Biochemist: The target is a bacterial metallo-beta-lactamase domain-containing protein, with this sequence: MWQLPFENYTGELVFLQEGDFIEVGEDRLAVLLTPGHSPGSLSFYAEKEGFVIGGDVLFNGSVGRTDLPGGSFTTLFQSIQTKLFVLPDDTKVYSGHGPVTTIGFEKMNNPYVKLF

The starting design is a 94-residue minibinder: QELTKREIRFLFRFAKRMFRKVIRRMEEGSPPYRKLKRLFERLLYVVRTSDDPAEIARALDRFFNFLFGYIREEARRSGGDGDDSSFLYLLDLQ

Here is the predicted structure of the unmutated complex.
Amino acid sequence: MWQLPFENYTGELVFLQEGDFIEVGEDRLAVLLTPGHSPGSLSFYAEKEGFVIGGDVLFNGSVGRTDLPGGSFTTLFQSIQTKLFVLPDDTKVYSGHGPVTTIGFEKMNNPYVKLF
Amino acid sequence: QELTKREIRFLFRFAKRMFRKVIRRMEEGSPPYRKLKRLFERLLYVVRTSDDPAEIARALDRFFNFLFGYIREEARRSGGDGDDSSFLYLLDLQ
């Protein structure tokens, strides 16, 4: 199991695990372990608000690169299938790289991970 | 977590399609041509003979990591600065 430290607002390091929650302002974000780009890659899901912050995992029409040390395409594929594609189809995906997309759109259209 | 049989089937079909598309664009006998061919042949052997999903995943990862690294490097040589769609371009060439 990969655990990554997270610095809270008091400067203390905490380890985030699958299923933890963080409070950011009014938002409560579920922590999802989504390795593949790196062994410790995390995504943060705001169920009430209907969005996920996917970082370097899932983009509009693409995915995070896996060819750097520690990367694994089969791991990234499985993270997306089991952690992201199980979210509601209208869940917005923010990556910080490119346009906003949705889980539903990527399930149907993403050439790296669609299972048609 | 371990790959399911359905995931293995999908990933292997994807690997075969990508292998066929990329290998015919490479200089036959060049070092990257030989390495991609070896990795695909190893993948084929492992998929056919192994009952261990972890062994299959490792063979898939060795294949895809080299393949995607090769594609990205070829895109860089073609002057694709700031344009990361070169991988999608290769996927669209049938």
């Amino acid at each position: 199991m990969w655990q990554l430290p997270f610095e809270n607002y008091t400067g203390e390091l905490v380890f985030l695990q699958e299923g933890d929650f963080i409070e950011v302002g009014e938002d409560r974000l579920a922590v999802l372990l989504t390795p593949g780009h790196s062994p410790g890659s995390l995504s943060f899901y705001a169920e009430k608000e209907g969005f996920v912050i996917g970082g370097d995992v899932l983009f509009n029409g693409s995915v995070g690169r896996t060819d750097l040390p520690g990367g694994s395409f089969t791991t990234l594929f499985q993270s997306i299938q089991t952690k992201l594609f199980v979210l509601p189809d209208d869940t917005k995906v923010y990556s910080g790289h490119g346009p906003v997309t949705t889980i539903g759109f990527e399930k149907m259209n993403n050439p790296y991970v669609k299972l048609f | 977590q371990e790959l399911t049989k359905r995931e293995i089937r999908f990933l292997f079909r994807f690997a075969k399609r990508m292998f066929r598309k990329v290998i015919r664009r490479m200089e036959e006998g060049s070092p990257p041509y030989r390495k991609l061919k070896r990795l695909f042949e190893r993948l084929l052997y492992v998929v056919r003979t192994s009952d261990d999903p972890a062994e299959i995943a490792r063979a898939l990862d060795r294949f895809f990591n080299f393949l995607f690294g090769y594609i990205r490097e070829e895109a860089r040589r073609s002057g694709g600065d700031g344009d990361d769609s070169s991988f999608l371009y290769l996927l669209d060439l049938q």

How does it sit?

Structural biologist: All structures and binding outcomes here are computed, not measured. Binder helices 1 and 3 meet a target helix bearing F73, T74, F77 and Q78. The binder's L11, F14, F64 and F68 gather around target F73, while its D61 hydrogen-bonds to target S72 and T74. Helix 4 lies against the target's P111–Y112 loop.

Biochemist: Taking that as the parent sequence, do F64→N and F68→W in helix 3 make it a weaker binder?

Structural biologist: Yes, far weaker by prediction. Both phenylalanines rest against target F73 in the parent, and the mutant cannot be placed reliably. A polar asparagine and a bulkier tryptophan may disrupt that aromatic cluster, though their effects cannot be separated.

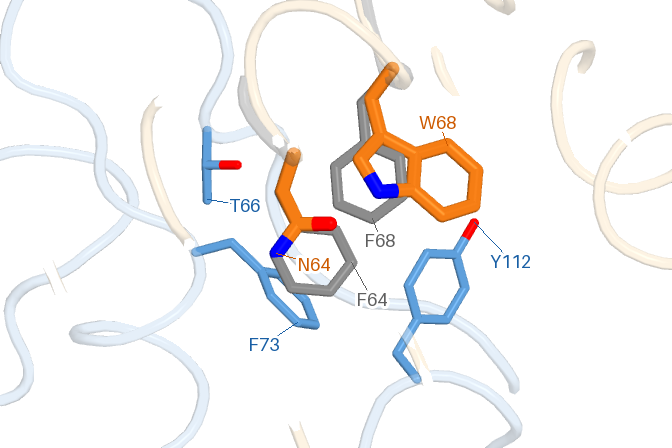
F64→N and F68→W overlaid on the parent's pose near target T66, F73 and Y112, with old side chains gray, new ones orange and target residues blue. These views use one predicted model apiece and draw its polar contacts as dashes; only those that persist from model to model count as bonds in the text.

Biochemist: Does F10→Q in helix 1, with D83→P in helix 4, weaken or strengthen the association?

Structural biologist: It is predicted to strengthen it, so this becomes the parent sequence. F10 lies against target F77, K114 and L115, whereas glutamine only grazes F77 and L115. Position 83 makes no lasting contact either way. Binder F87 gains target G61, and L90 gains P111 and Y112, so helix 4 may settle better.

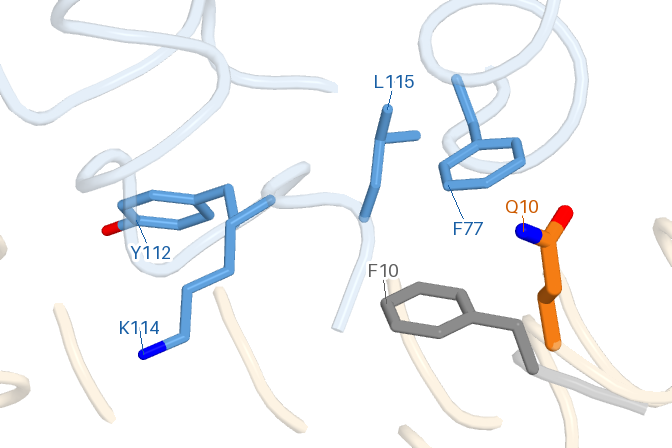
F10→Q beside target F77, Y112, K114 and L115.

Biochemist: Suppose R72→M in helix 3 and D92→L in helix 4 were present. Would it become a poorer binder?

Structural biologist: Yes, a much poorer one computationally, with no dependable pose. R72 donates a hydrogen bond to the backbone of target V63, which methionine's side chain cannot do. D92 has no regular partner. This pair alone cannot show which edit matters.

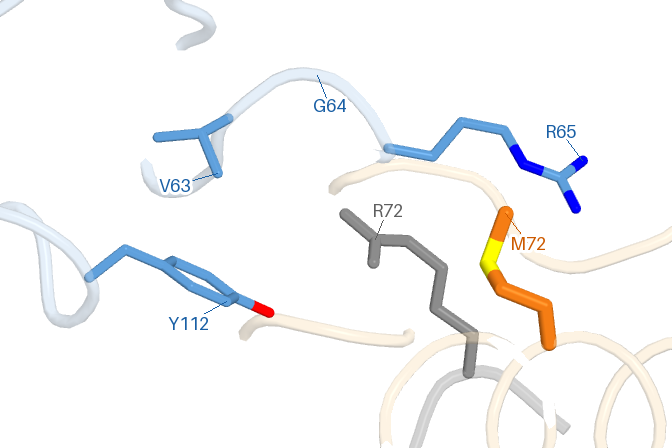
R72→M near target V63, G64, R65 and Y112.

Biochemist: Do E2→P in the opening loop and M18→S in helix 1 make binding weaker?

Structural biologist: Stronger, in fact, as modelled, and both are carried forward. Proline keeps position 2's backbone hydrogen bond to target Q78 and may stiffen the loop. Position 18 stays off the interface. Binder D92 gains a salt bridge to target K114, while F87 and L90 lose some contacts, so the cause is uncertain.

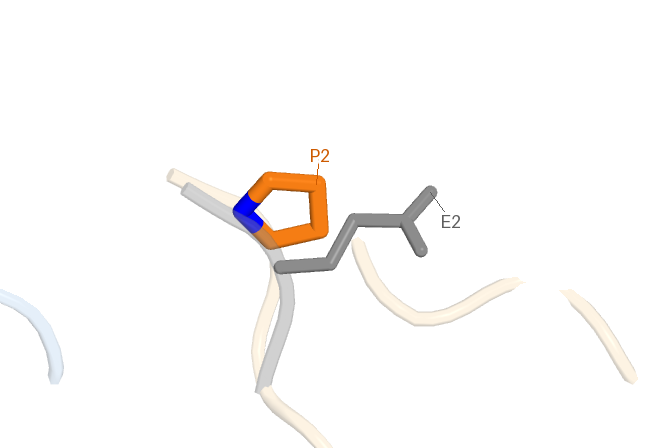
E2→P, with no target residue near enough to draw.

Biochemist: Does F64→W, with L91→Y in helix 4, weaken or strengthen it?

Structural biologist: It weakens predicted binding greatly. Tryptophan still meets target F73, but tyrosine loses leucine's faint touch on target P111. The pose shifts, breaking binder N65's hydrogen bond to target T66 and the D92 salt bridge. The larger ring at 64 may not fit.

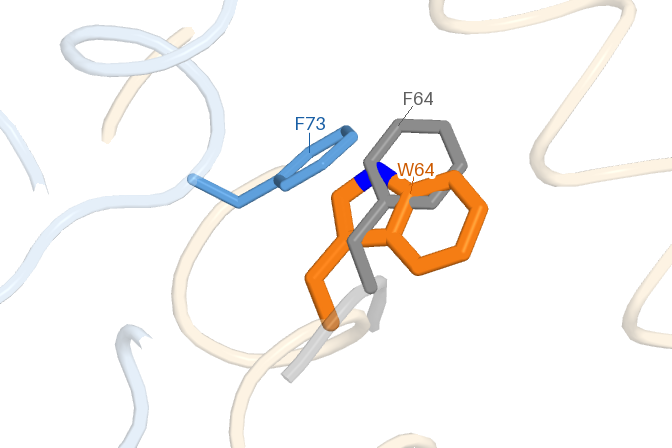
F64→W beside target F73.

Biochemist: Suppose we had F68→Y, with Y89→F in helix 4. A poorer binder?

Structural biologist: Yes, it is expected to be poorer. Either ring at 68 contacts target F73 and Y112, and neither at 89 engages the target. Binder F14 loses target F73, however, and the salt bridge goes. The added hydroxyl may be awkward in this nonpolar cluster.

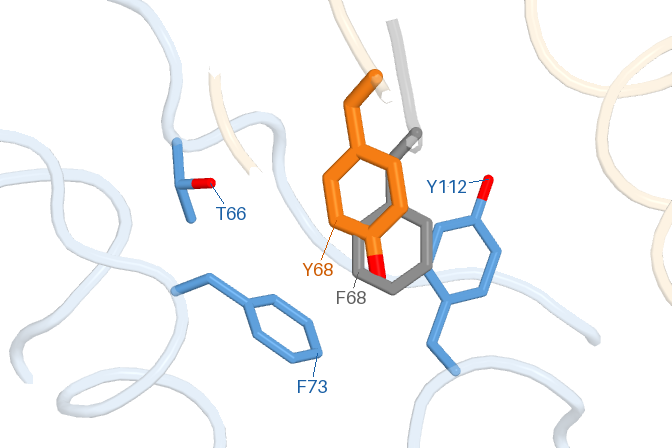
F68→Y among target T66, F73 and Y112.

Biochemist: Do L88→F and Y89→M, both in helix 4, make it weaker?

Structural biologist: Not weaker, just about equivalent in the prediction, so the parent stays. L88 brushes target P111, while phenylalanine rests against both P111 and G61. Position 89 remains uninvolved. Extra contact here brings no evident benefit.

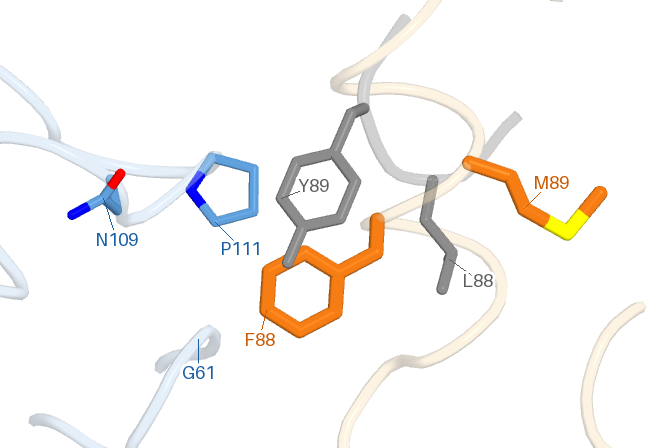
L88→F and Y89→M near target G61, N109 and P111.

Biochemist: Does Q1→L at the amino terminus, with L91→Q, weaken or strengthen the association?

Structural biologist: Neither, by prediction. Before and after, position 1 only skims target Q78, and position 91 only skims P111. Such marginal sites seem indifferent to polarity. The D92 salt bridge disappears too, suggesting it is dispensable.

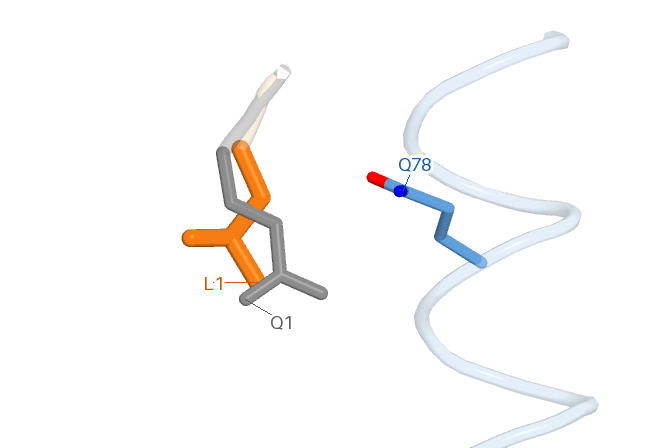
Q1→L beside target Q78.

Biochemist: Suppose F14→L in helix 1 came with Y45→R in helix 2. Would binding be poorer?

Structural biologist: No, better in the model, and this is the new parent sequence. F14 touches target F73, Y112 and F116, while leucine keeps only F73. Position 45 stays clear of the target. Binder Q10, F87 and L91 gain contact with target L115, Y112 and P111 respectively, though the salt bridge is lost. The smaller leucine perhaps lets its neighbors approach, but R45 could also contribute.

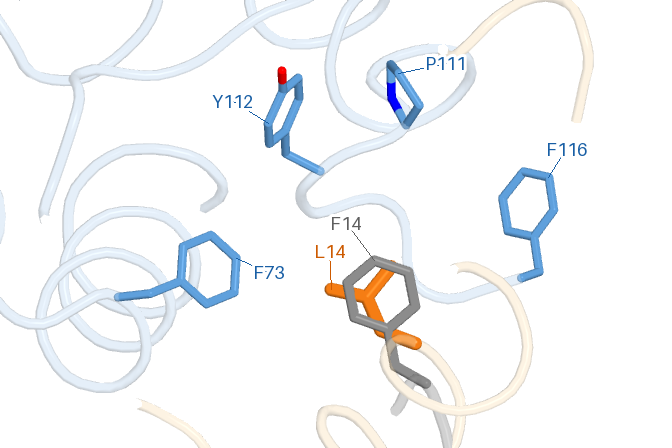
F14→L near target F73, P111, Y112 and F116.

Biochemist: Do L60→Y and F68→L in helix 3 make a weaker binder?

Structural biologist: Yes, predicted binding falls. Position 60 still meets target T74, and 68 still meets F73 and Y112, while binder N65 even gains contact with target T66. The contacts don't explain the loss, though leucine may fill the space at 68 less well than a flat ring.

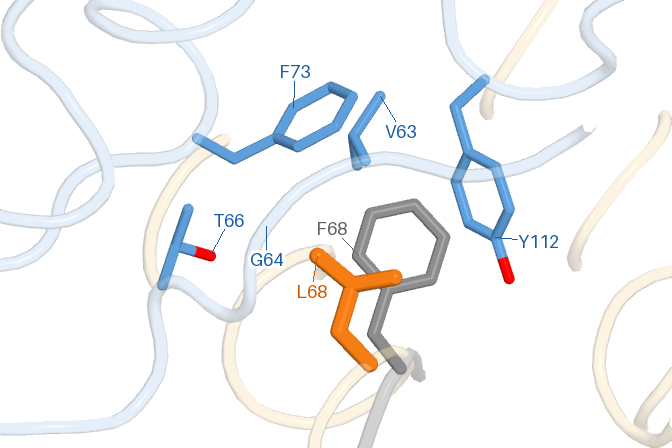
F68→L among target V63, G64, T66, F73 and Y112.

Biochemist: Does D61→E in helix 3, with L91→A, weaken or strengthen it?

Structural biologist: It weakens it sharply, as computed. Glutamate retains the hydrogen bonds to target S72 and T74 and to the backbone of F73 and T74, but no longer nestles against T74. Binder L60 also loses T74, and N65 its bond to T66. Alanine at 91 keeps target P111 but loses Y112. Glutamate's extra methylene plausibly holds helix 3 too far out.

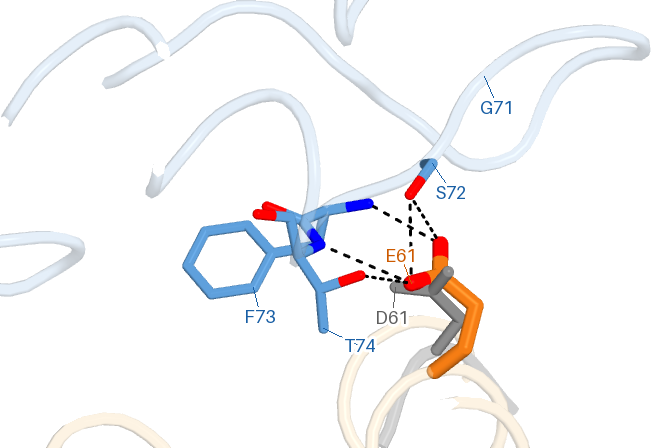
D61→E beside target G71, S72, F73 and T74.

Biochemist: Suppose N65→L in helix 3 and L91→M were present. Any poorer?

Structural biologist: No, predicted to be about as good, and the parent stays. Leucine gives up asparagine's hydrogen bond to target T66 but still touches D67. Methionine keeps target P111 and loses Y112. Losing those contacts is tolerated here, which points toward D61→E as the previous mutant's problem.

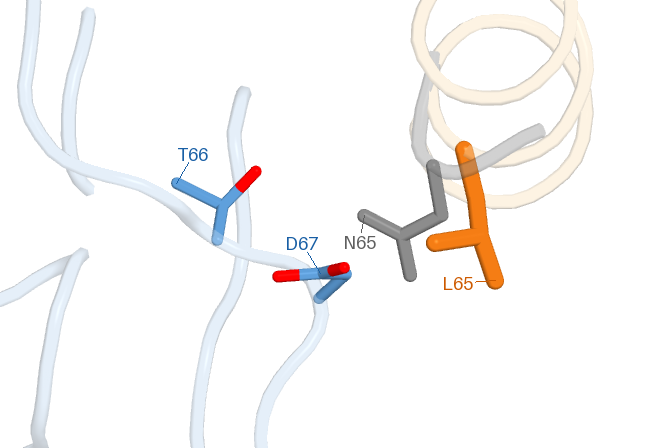
N65→L beside target T66 and D67.

Biochemist: Do L88→A and D92→L in helix 4 make binding weaker?

Structural biologist: No, the prediction is stronger, and both join the parent sequence. Alanine gives up leucine's contact with target G61, and position 92 has no lasting partner before or after. Binder F87 and L91 also lose contacts, so the interface offers no explanation. Alanine and leucine both favor helices, so the benefit might lie in the binder's own fold.

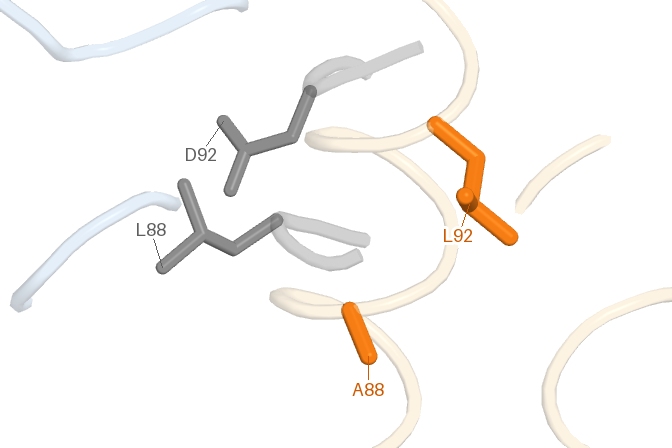
L88→A and D92→L, with the old binder overlaid on the new pose and no target residue near enough to draw.

Biochemist: Does R72→M, with Q94→P at the tail, weaken or strengthen this parent?

Structural biologist: Neither, in the model. Methionine loses the hydrogen bond to target V63 but lies against V63, R65 and Y112. Position 94 stays free. Binder N65 gains bonds to the backbone of target G71 and F73, perhaps compensating, while R17 loses its bond to F116.

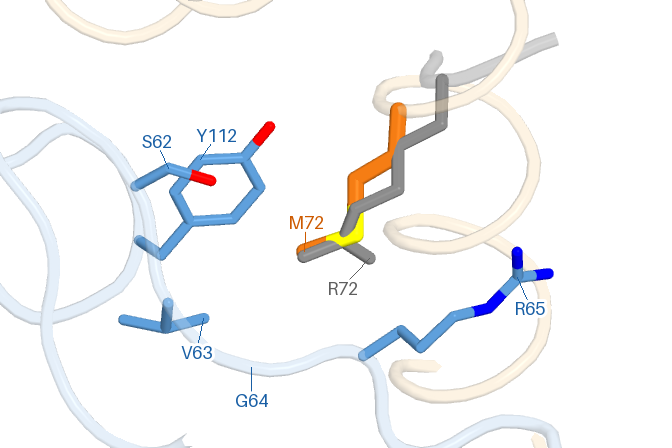
R72→M near target S62, V63, G64, R65 and Y112.

Biochemist: Suppose R72→M came with L90→V in helix 4 instead. Would that be poorer?

Structural biologist: No, expected binding is again about level, so the parent stands. The same contacts change, and neither residue at 90 engages the target. This parent already carries L92, so the earlier collapse with R72→M and D92→L seems to depend on the surrounding sequence.

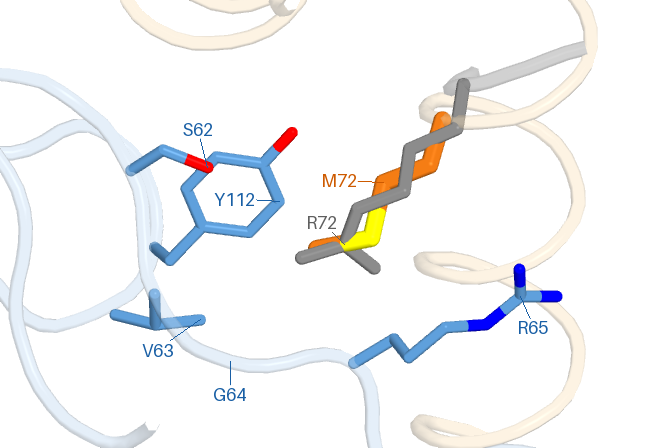
R72→M, from the mutant carrying L90→V, near target S62, V63, G64, R65 and Y112.

Biochemist: Do Q10→L and F64→L make it a weaker binder?

Structural biologist: Yes, much weaker by prediction. Leucine at 10 keeps target F77 but loses L115, and binder R17 loses its bond to the backbone of target K114. Leucine at 64 still reaches target F73, but may cover it less well than a ring. Either edit could be responsible.

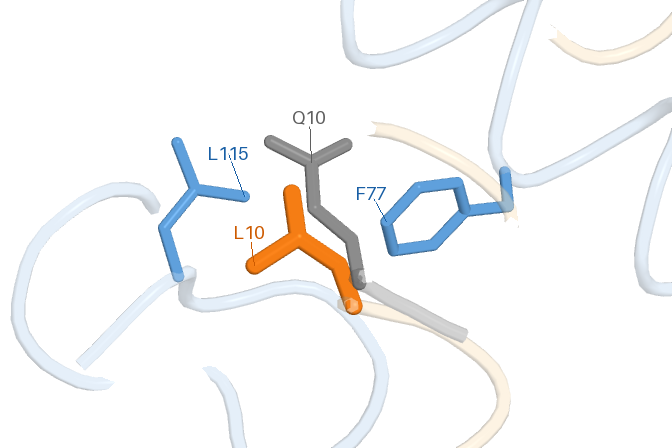
Q10→L beside target F77 and L115.

Biochemist: Does Q10→L, with L3→H in the opening loop, weaken or strengthen the association?

Structural biologist: It weakens modelled binding greatly. Histidine keeps leucine's contacts with target T74 and Q78, and adds a hydrogen bond to T74. This time L10 keeps target L115 and loses F77. Neither mutant with L10 spans both as glutamine does, which casts suspicion on that edit without isolating it.

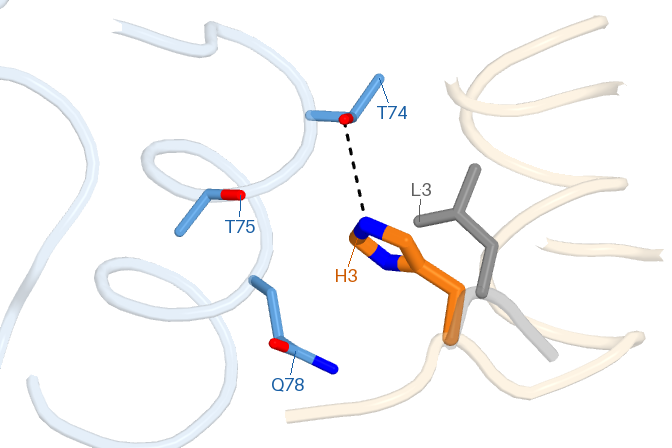
L3→H beside target T74, T75 and Q78.

Biochemist: Suppose L11→Y in helix 1 and D61→I were present. Would it be poorer?

Structural biologist: Yes, far poorer in the prediction, which settles on no reliable pose. L11 fits against target F73, T74 and F77, where tyrosine may be too large. Isoleucine's side chain cannot make any of D61's hydrogen bonds, which cap the start of the target helix.

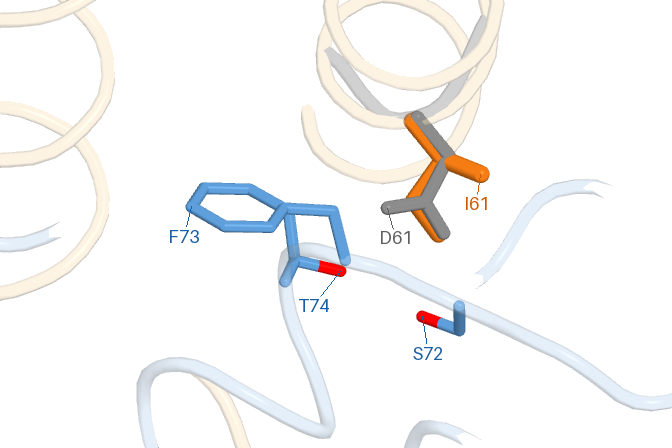
L11→Y's partner edit, D61→I, overlaid on the parent's pose beside target S72, F73 and T74.

Biochemist: Which design comes out best?

Structural biologist: The parent sequence carrying E2→P, F10→Q, F14→L, M18→S, Y45→R, D83→P, L88→A and D92→L. It has a confidently modelled interface and is predicted to bind far better than the start: QPLTKREIRQLFRLAKRSFRKVIRRMEEGSPPYRKLKRLFERLLRVVRTSDDPAEIARALDRFFNFLFGYIREEARRSGGDGPDSSFAYLLLLQ

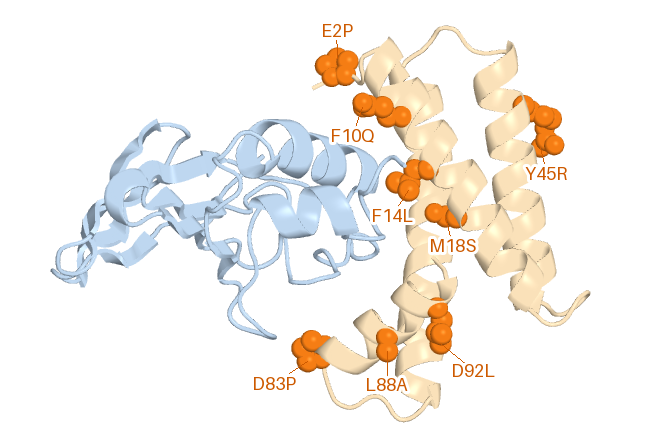
The final complex, with the target pale blue, the binder pale orange and side chains that differ from the start as orange spheres.

Biochemist: What does this target want from a binder?

Structural biologist: The predictions favor a snug nonpolar cluster around target F73, with binder leucines at 11 and 14 and phenylalanines at 64 and 68. They favor a short aspartate at 61 for target S72 and T74, with L3 and L60 flanking T74. Binder Q10 spans target F77 and L115, P2 and E7 hydrogen-bond to Q78, and R17 bonds to the backbone of K114 and F116. Positions 65 and 72 can accept nonpolar side chains, and helix 4 needs little direct contact.

Since edits come in pairs, individual blame is inferred. Still, the predictions argue against resizing or adding polarity at 64 and 68, lengthening or removing the carboxylate at 61, and placing leucine at 10. Histidine at 3 and tyrosine at 11 or 60 also appear only in mutants predicted to bind worse.